# Nanobody design against an Alphaproteobacteria toxin

Target, a toxin from Alphaproteobacteria: MKTAVLSPLAQSDLDDIWSHSVSEWGVRRTSNYVVAIRDAIAQLADTPLIAKDCGDIKPGHRKYGVGSHVVFFKVTPDGIDIVRILHQRMDAGRHLV

Starting nanobody, numbered sequentially along the chain: QVQLQESGGGLVQAGGSLRLSCAASERAFGVEAMGWFRQGPGKEREFAAAISWRSGSTYYADSVKGRFTISRDNDKNTVYLQMNSLKPDDTAVYYCAAALFLDERYLSTEEFYAYWGQGTQVTVSS

Structure prediction before any mutation:
Amino acid sequence: MKTAVLSPLAQSDLDDIWSHSVSEWGVRRTSNYVVAIRDAIAQLADTPLIAKDCGDIKPGHRKYGVGSHVVFFKVTPDGIDIVRILHQRMDAGRHLV
Amino acid sequence: QVQLQESGGGLVQAGGSLRLSCAASERAFGVEAMGWFRQGPGKEREFAAAISWRSGSTYYADSVKGRFTISRDNDKNTVYLQMNSLKPDDTAVYYCAAALFLDERYLSTEEFYAYWGQGTQVTVSS
Repeated sequence: MKTAVLSPLAQSDLDDIWSHSVSEWGVRRTSNYVVAIRDAIAQLADTPLIAKDCGDIKPGHRKYGVGSHVVFFKVTPDGIDIVRILHQRMDAGRHLV
Repeated sequence: QVQLQESGGGLVQAGGSLRLSCAASERAFGVEAMGWFRQGPGKEREFAAAISWRSGSTYYADSVKGRFTISRDNDKNTVYLQMNSLKPDDTAVYYCAAALFLDERYLSTEEFYAYWGQGTQVTVSS
């Protein structure tokens, strides 16, 4: 079974997405958006090569767009590690550590 | 996808007890809260109880407070609803639900929960 693990920073990113989106869209639309992010992460755990290599930003990393956000992750023996979930307008070089 | 499977429903006499279980699939990654909702005959579905996945904090509708206890088993990805002092008004289909985010303001709100079980019937006879 392939698994996905959110780093502490990725969990904080998701918290921020929720807080901003629920105030803007309400709970139903925000819940659907979080489901969309969750579904994308599950697809990446199963088939990580659909994501673009972004090793030039940080070695071993891949990226995948979902809605207005980009999921940054690494492949592991058991699945994937989610490193960050950043807004598409953010500078990934500044925020990937 | 998270898959939820309820069990433990059945027929019980008034004043009796039942324990419902809801097992989340191994793909329950990201679940942050689980809850129970119920729908009685001719009624709209209503909140009964919820539990925070990691802290174990519990939340109850006024109509069940003191009689129902929600709990979880971390090792089994399972939540339980212990229902004591059952009344005929507790007759309903009980649904397990799971949310991918924890926001305590919305634990009683159906739209907060992304995944739902098929339901289990509880019937309380007088």

All structures and binding effects here were computed, and would need experiments to confirm them.

## Trial 1. E111L and F112Y

With E111L and F112Y, predicted binding came out far weaker than for the incumbent, the starting nanobody. In the binder's CDR3, E111 had rested against target R28, and F112 against target W18 and V27. The variant could not be placed reliably. An added hydroxyl may suit that hydrophobic patch poorly, though either mutation could have been responsible.

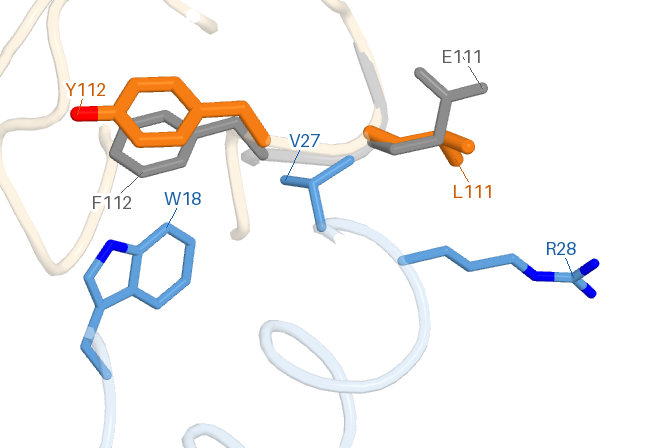
E111L and F112Y near target W18, V27 and R28, with old side chains gray, new ones orange and target residues blue. Only one of the repeated predictions is pictured each time, with dashes for its possible hydrogen bonds; the text counts only contacts that most of the models share.

## Trial 2. R105G and Y106R

In the R105G/Y106R variant, the modelled bond with the target was much weaker than in the incumbent. CDR3 residue R105 had only grazed target V22, whereas Y106 had covered V22 and V27. No dependable pose emerged. Arginine is a poor partner for valines, and glycine may also have loosened the loop.

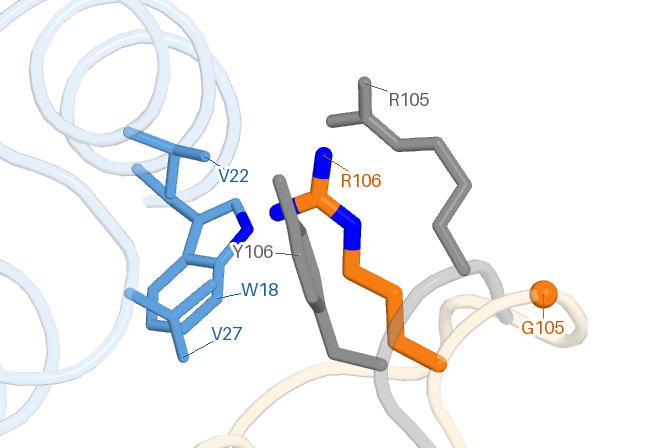
Y106R and R105G with target W18, V22 and V27.

## Trial 3. F29W and E111K

Predicted affinity fell after F29W and E111K. In CDR1, F29 had nestled among target A4, L6, R38 and I41. Tryptophan kept only the packing and backbone hydrogen bond with R38, suggesting that it fitted less well. K111 still lay against target R28, but brought two positive charges together. Binder E26 also lost touch with target M1.

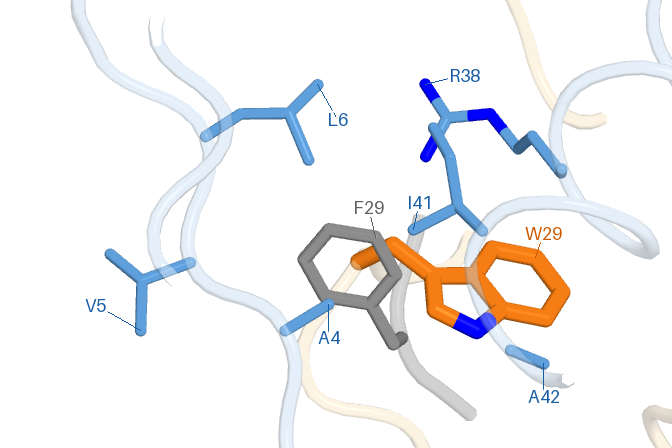
F29W with target A4, V5, L6, R38, I41 and A42.

## Trial 4. A28T and R54K

For A28T and R54K, the computed binding verdict was unfavorable. Neither position, in CDR1 and CDR2 respectively, held a steady target contact before or after. Binder F101 gained target V34 while binder E26 lost target M1, but these shifts offered no clear explanation.

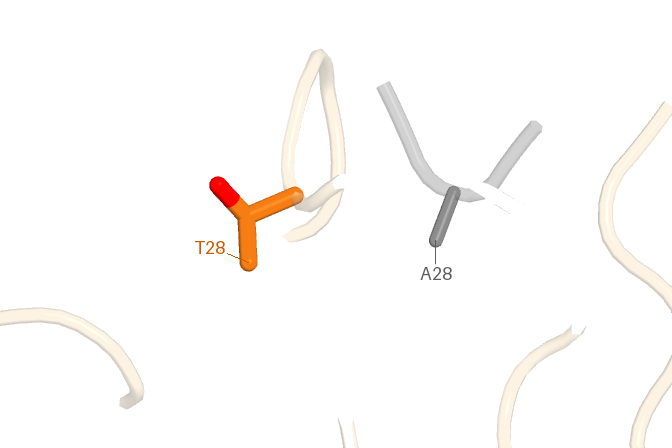
A28T, with the old binder laid onto the new pose and no target residue close enough to draw.

## Trial 5. L100N and T109Y

L100N with T109Y was a predicted setback. In CDR3, N100 kept leucine's contacts with target V35 and R38 and added a backbone hydrogen bond to R38. Position 109 lost its faint contact with target V27, and binder E26 again left target M1. A polar amide beside valine may have cost more than the hydrogen bond returned.

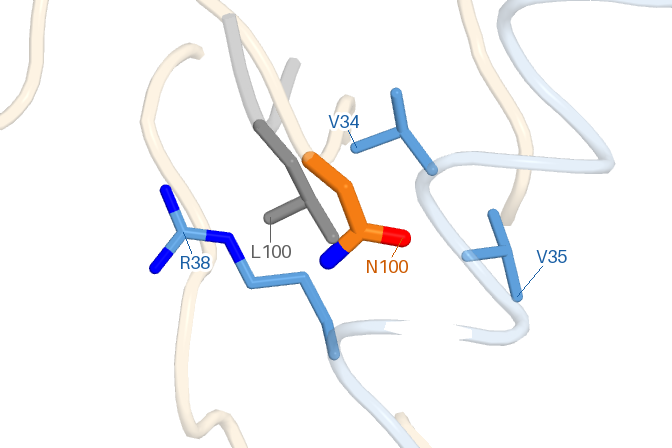
L100N with target V34, V35 and R38.

## Trial 6. D103G and F112H

With D103G and F112H, the binder was predicted to hold the target far less avidly. CDR3 residue D103 had leaned on target W18 and hydrogen-bonded to it, while F112 had met W18 and V27. The variant had no credible placement. Glycine removes the bonding side chain and histidine is more polar than phenylalanine, so both plausibly weakened the grip on W18.

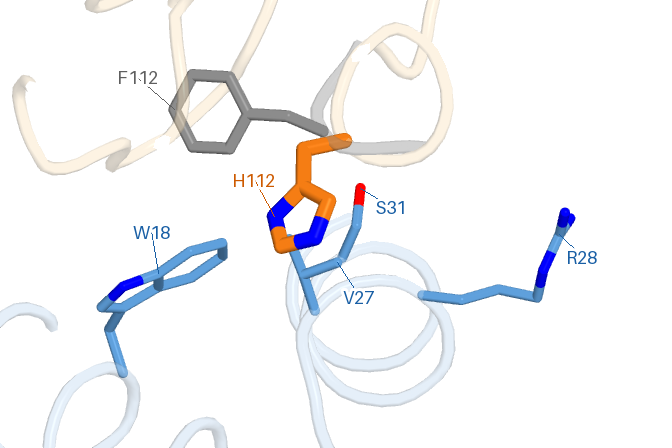
F112H with target W18, V27, R28 and S31, the variant laid onto the earlier design's pose.

## Trial 7. A28T and L100Y

With A28T and L100Y, computed binding came out weaker than for the incumbent. Binder position 28 stayed clear of the target, Y100 met target V35 and R38 as leucine had, and binder E26 lost target M1. The larger ring found no new partners, but A28T had also been in an earlier weaker variant, leaving the cause open.

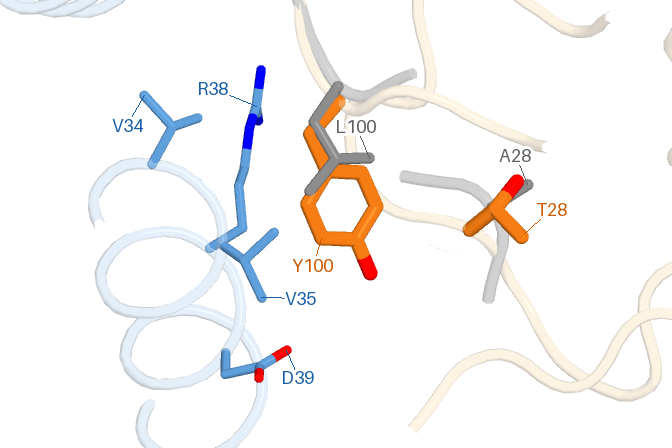
L100Y and A28T with target V34, V35, R38 and D39.

## Trial 8. A114F and Y115K

In the A114F/Y115K variant, the predicted bond was weaker than in the incumbent. Near the end of CDR3, A114 had brushed target S31 and V35, and F114 now pressed against V35 and R38. K115 lost tyrosine's light contacts with target V35 and D39. Binder F101 traded target D15 for V34, and binder E26 lost target M1. The added bulk may have displaced the loop.

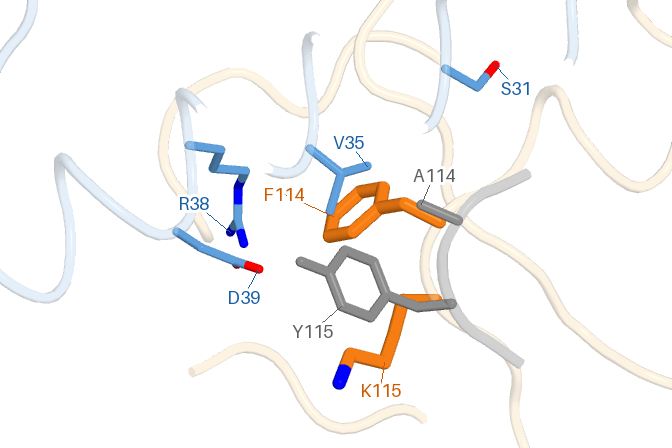
A114F and Y115K with target S31, V35, R38 and D39.

## Trial 9. R27F and D103W

Predicted affinity dropped sharply after R27F and D103W. CDR1 residue R27 had only skimmed target R38, while D103 had hydrogen-bonded to target W18. The variant's position on the target was uncertain. Tryptophan cannot accept a hydrogen bond as aspartate does and may have crowded the site, although the mutations were not separated.

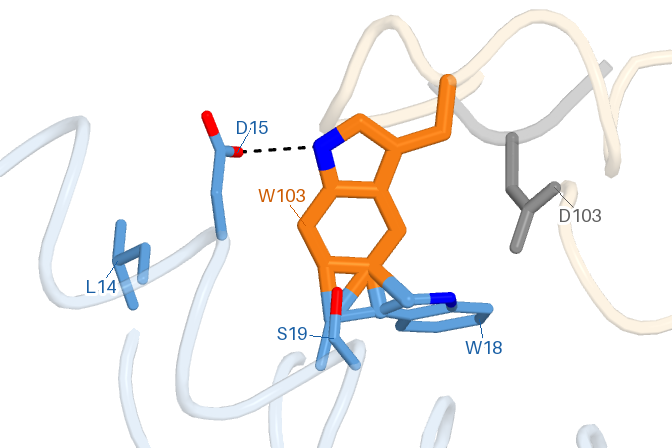
D103W with target L14, D15, W18 and S19.

## Trial 10. E111T and Y115V

For E111T and Y115V, the computed verdict was neutral, and the incumbent stayed. T111 remained against target R28 and gained a backbone hydrogen bond to target S31. V115 made no steady contact, but neighboring A114 settled onto target S31 and V35. Gains and losses may have cancelled, and a negative charge at 111 appeared dispensable.

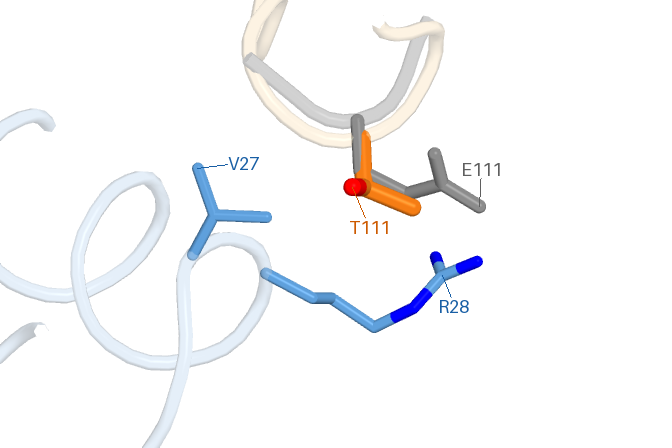
E111T with target V27 and R28.

## Trial 11. F101I and E111N

F101I with E111N was a predicted wash, and neither was kept. In CDR3, F101 had lain against target D15 and W18, whereas I101 met L14 and W18. N111 preserved the contact with target R28. Binder F29 gained target A42, and binder Y106 gained W18. Position 101 seemed not to require an aromatic ring.

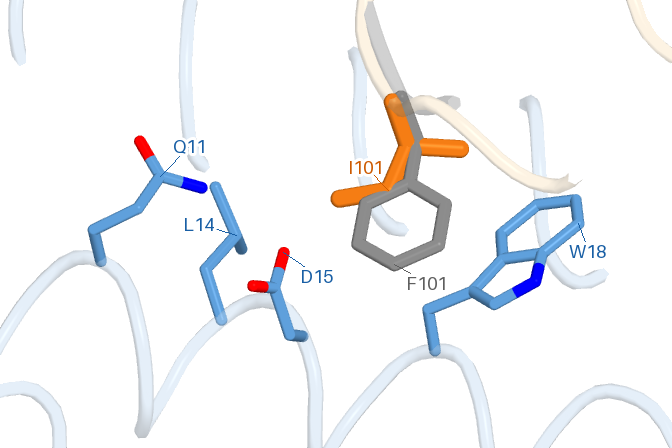
F101I with target Q11, L14, D15 and W18.

## Trial 12. S57R and F101M

With S57R and F101M, the binder was predicted to bind more avidly, and this variant became the incumbent. M101 kept target D15 and W18 and reached L14 and V34 as well, although binder E26 lost target M1. Flexible methionine may have followed this groove between helices better than rigid phenylalanine or branched isoleucine. CDR2 position 57 had no steady contact in either form, but an indirect contribution remained possible.

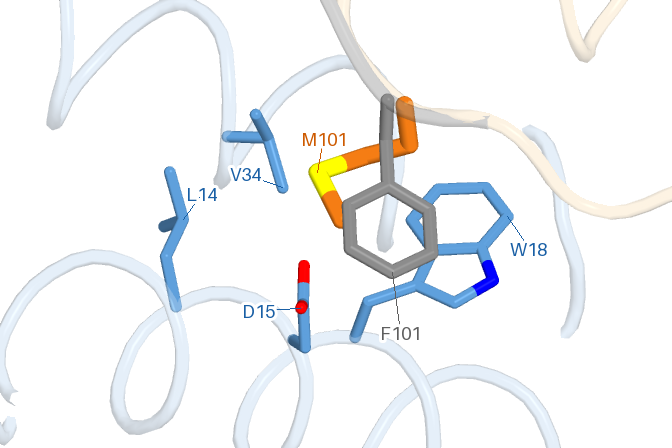
F101M with target L14, D15, W18 and V34.

## Trial 13. D103A and Y115F

With D103A and Y115F, predicted binding came out weaker than for the new incumbent. A103 still touched target W18 but lacked the hydrogen bond, and F115 lost the slight contacts with target V35 and D39. Binder E32 gained a salt bridge to target R38, and binder F112 a backbone hydrogen bond to target S31. These apparently did not compensate, consistent with a role for aspartate at 103.

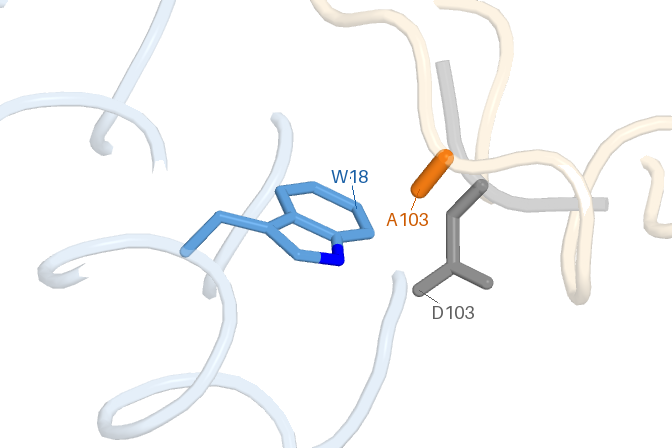
D103A with target W18.

## Trial 14. A114S and Y115W

In the A114S/Y115W variant, the modelled bond was stronger than in the incumbent, and both mutations were carried forward. S114 grazed target S31 and V35 as alanine had, while W115 sat firmly on V35, which tyrosine had only brushed. Backbone hydrogen bonds appeared from binder R27 and F29 to target R38, and from binder E111 to target S31. The broad indole may have seated the binder better along this helix, though serine's share was unknown.

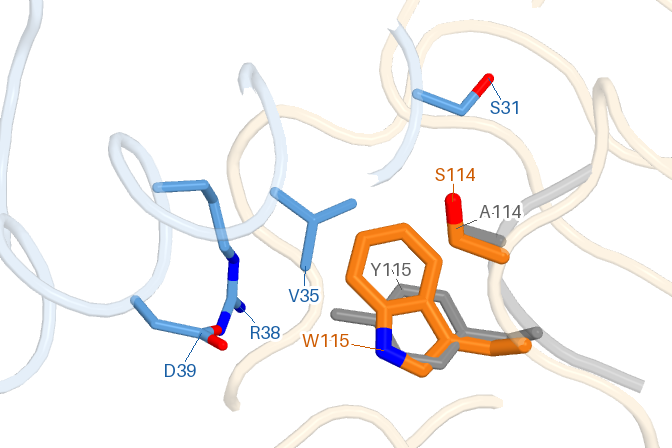
Y115W and A114S with target S31, V35, R38 and D39.

## Trial 15. L100D and E111P

Predicted affinity was greatly reduced after L100D and E111P. In the incumbent, L100 lay against target V34 and R38, while E111 met target R28 and made a backbone hydrogen bond to S31. No reliable pose remained. Aspartate put charge at a hydrophobic contact, and proline may have distorted the loop.

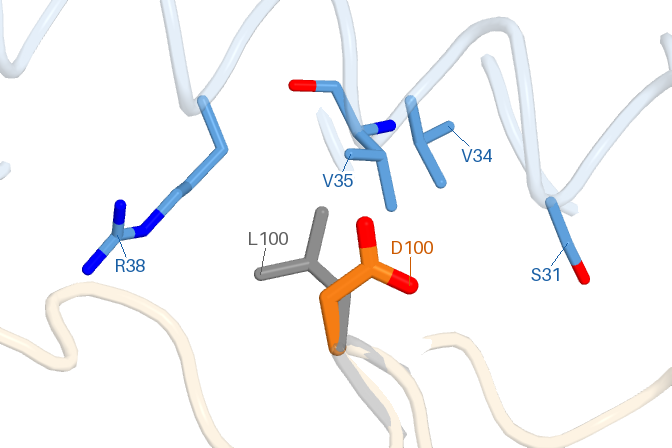
L100D with target S31, V34, V35 and R38, the variant laid onto the earlier design's pose.

## Trial 16. Y106Q and F112L

For Y106Q and F112L, the computed verdict was strongly unfavorable. Y106 had covered target W18, V22 and V27, and F112 had shared W18 and V27. Without these rings the binder found no convincing placement. The patch probably needed broad aromatic surfaces, which neither glutamine nor leucine supplies.

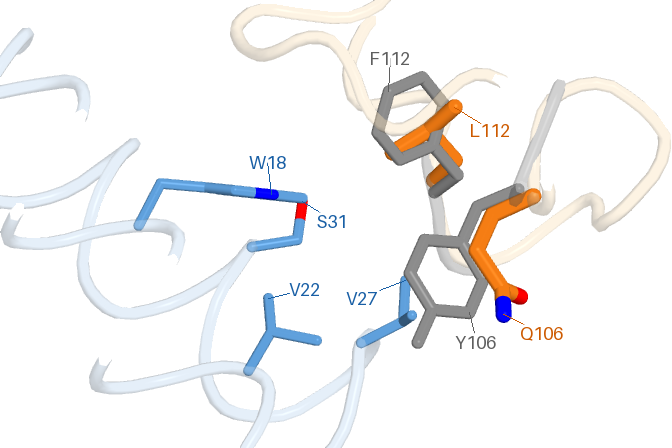
F112L and Y106Q with target W18, V22, V27 and S31.

## Trial 17. E26Y and L100D

E26Y with L100D was a large predicted setback. In CDR1, E26 had regained target M1 in the incumbent, but Y26 made no steady contact. D100 formed a salt bridge and a backbone hydrogen bond with target R38 while losing V34. Binder A28 gained target A42, but binder R27 and F29 lost their backbone hydrogen bonds to R38. The new ion pair may not have repaid the lost hydrophobic packing and the disturbance to CDR1.

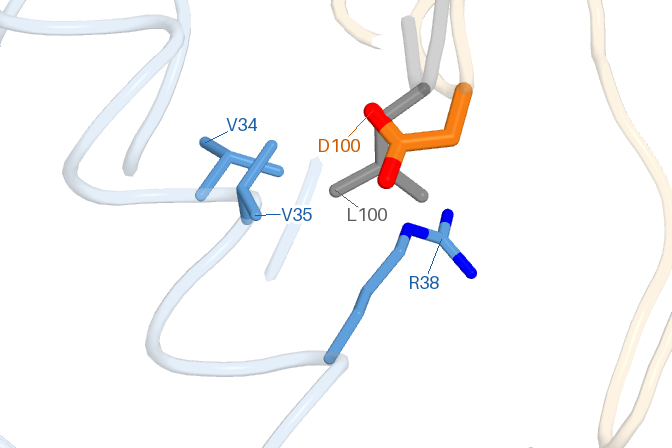
L100D with target V34, V35 and R38.

## Trial 18. E32G and R54K

With E32G and R54K, the binder was predicted to bind more avidly than the incumbent, and both were kept. CDR1 residue E32 had grazed target Q11, and R54 had grazed Q11 and D15. Neither replacement made a steady contact, and binder F29 lost target A4 and A42. The contacts did not explain the gain. Glycine may have relaxed CDR1, but this pairing could not establish that.

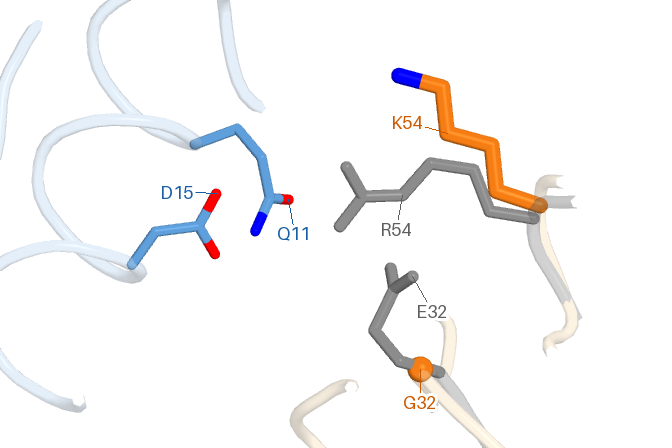
R54K and E32G with target Q11 and D15.

## The final design and what the target wants

The best design carried E32G, R54K, S57R, F101M, A114S and Y115W. It had a confidently modelled interface and was predicted to bind far better than the start.

Final nanobody: QVQLQESGGGLVQAGGSLRLSCAASERAFGVGAMGWFRQGPGKEREFAAAISWKSGRTYYADSVKGRFTISRDNDKNTVYLQMNSLKPDDTAVYYCAAALMLDERYLSTEEFYSWWGQGTQVTVSS

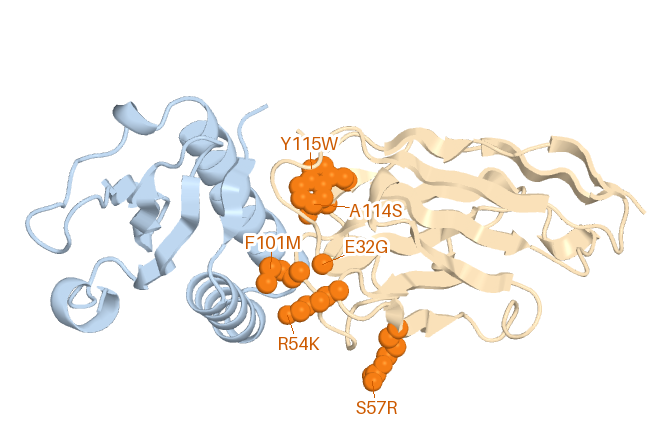
The whole final complex, with the target pale blue, the binder pale orange and side chains that differ from the start as orange spheres.

The predictions favored a largely hydrophobic CDR3 spread across the target's helices. Around target W18, V22 and V27, they favored tyrosine at binder 106, phenylalanine at 112 and aspartate at 103 for its hydrogen bond to W18. Along the adjoining surface, they favored methionine at 101 against target L14, D15, W18 and V34, leucine at 100 against V34 and R38, and a small residue at 114 beside tryptophan at 115, which covered V35 and R38. Binder 111, next to target R28 and S31, appeared to accept glutamate or a neutral polar side chain.

In CDR1, the favored arrangement had F29 against target L6 and R38, E26 against target M1, and a backbone hydrogen bond between A28 and target A4.

The predictions argued against replacing D103, Y106 or F112, against polar or charged residues at 100, and against tryptophan at 29 or lysine, leucine or proline at 111. Because mutations were always tried in pairs, each of these preferences remained an inference.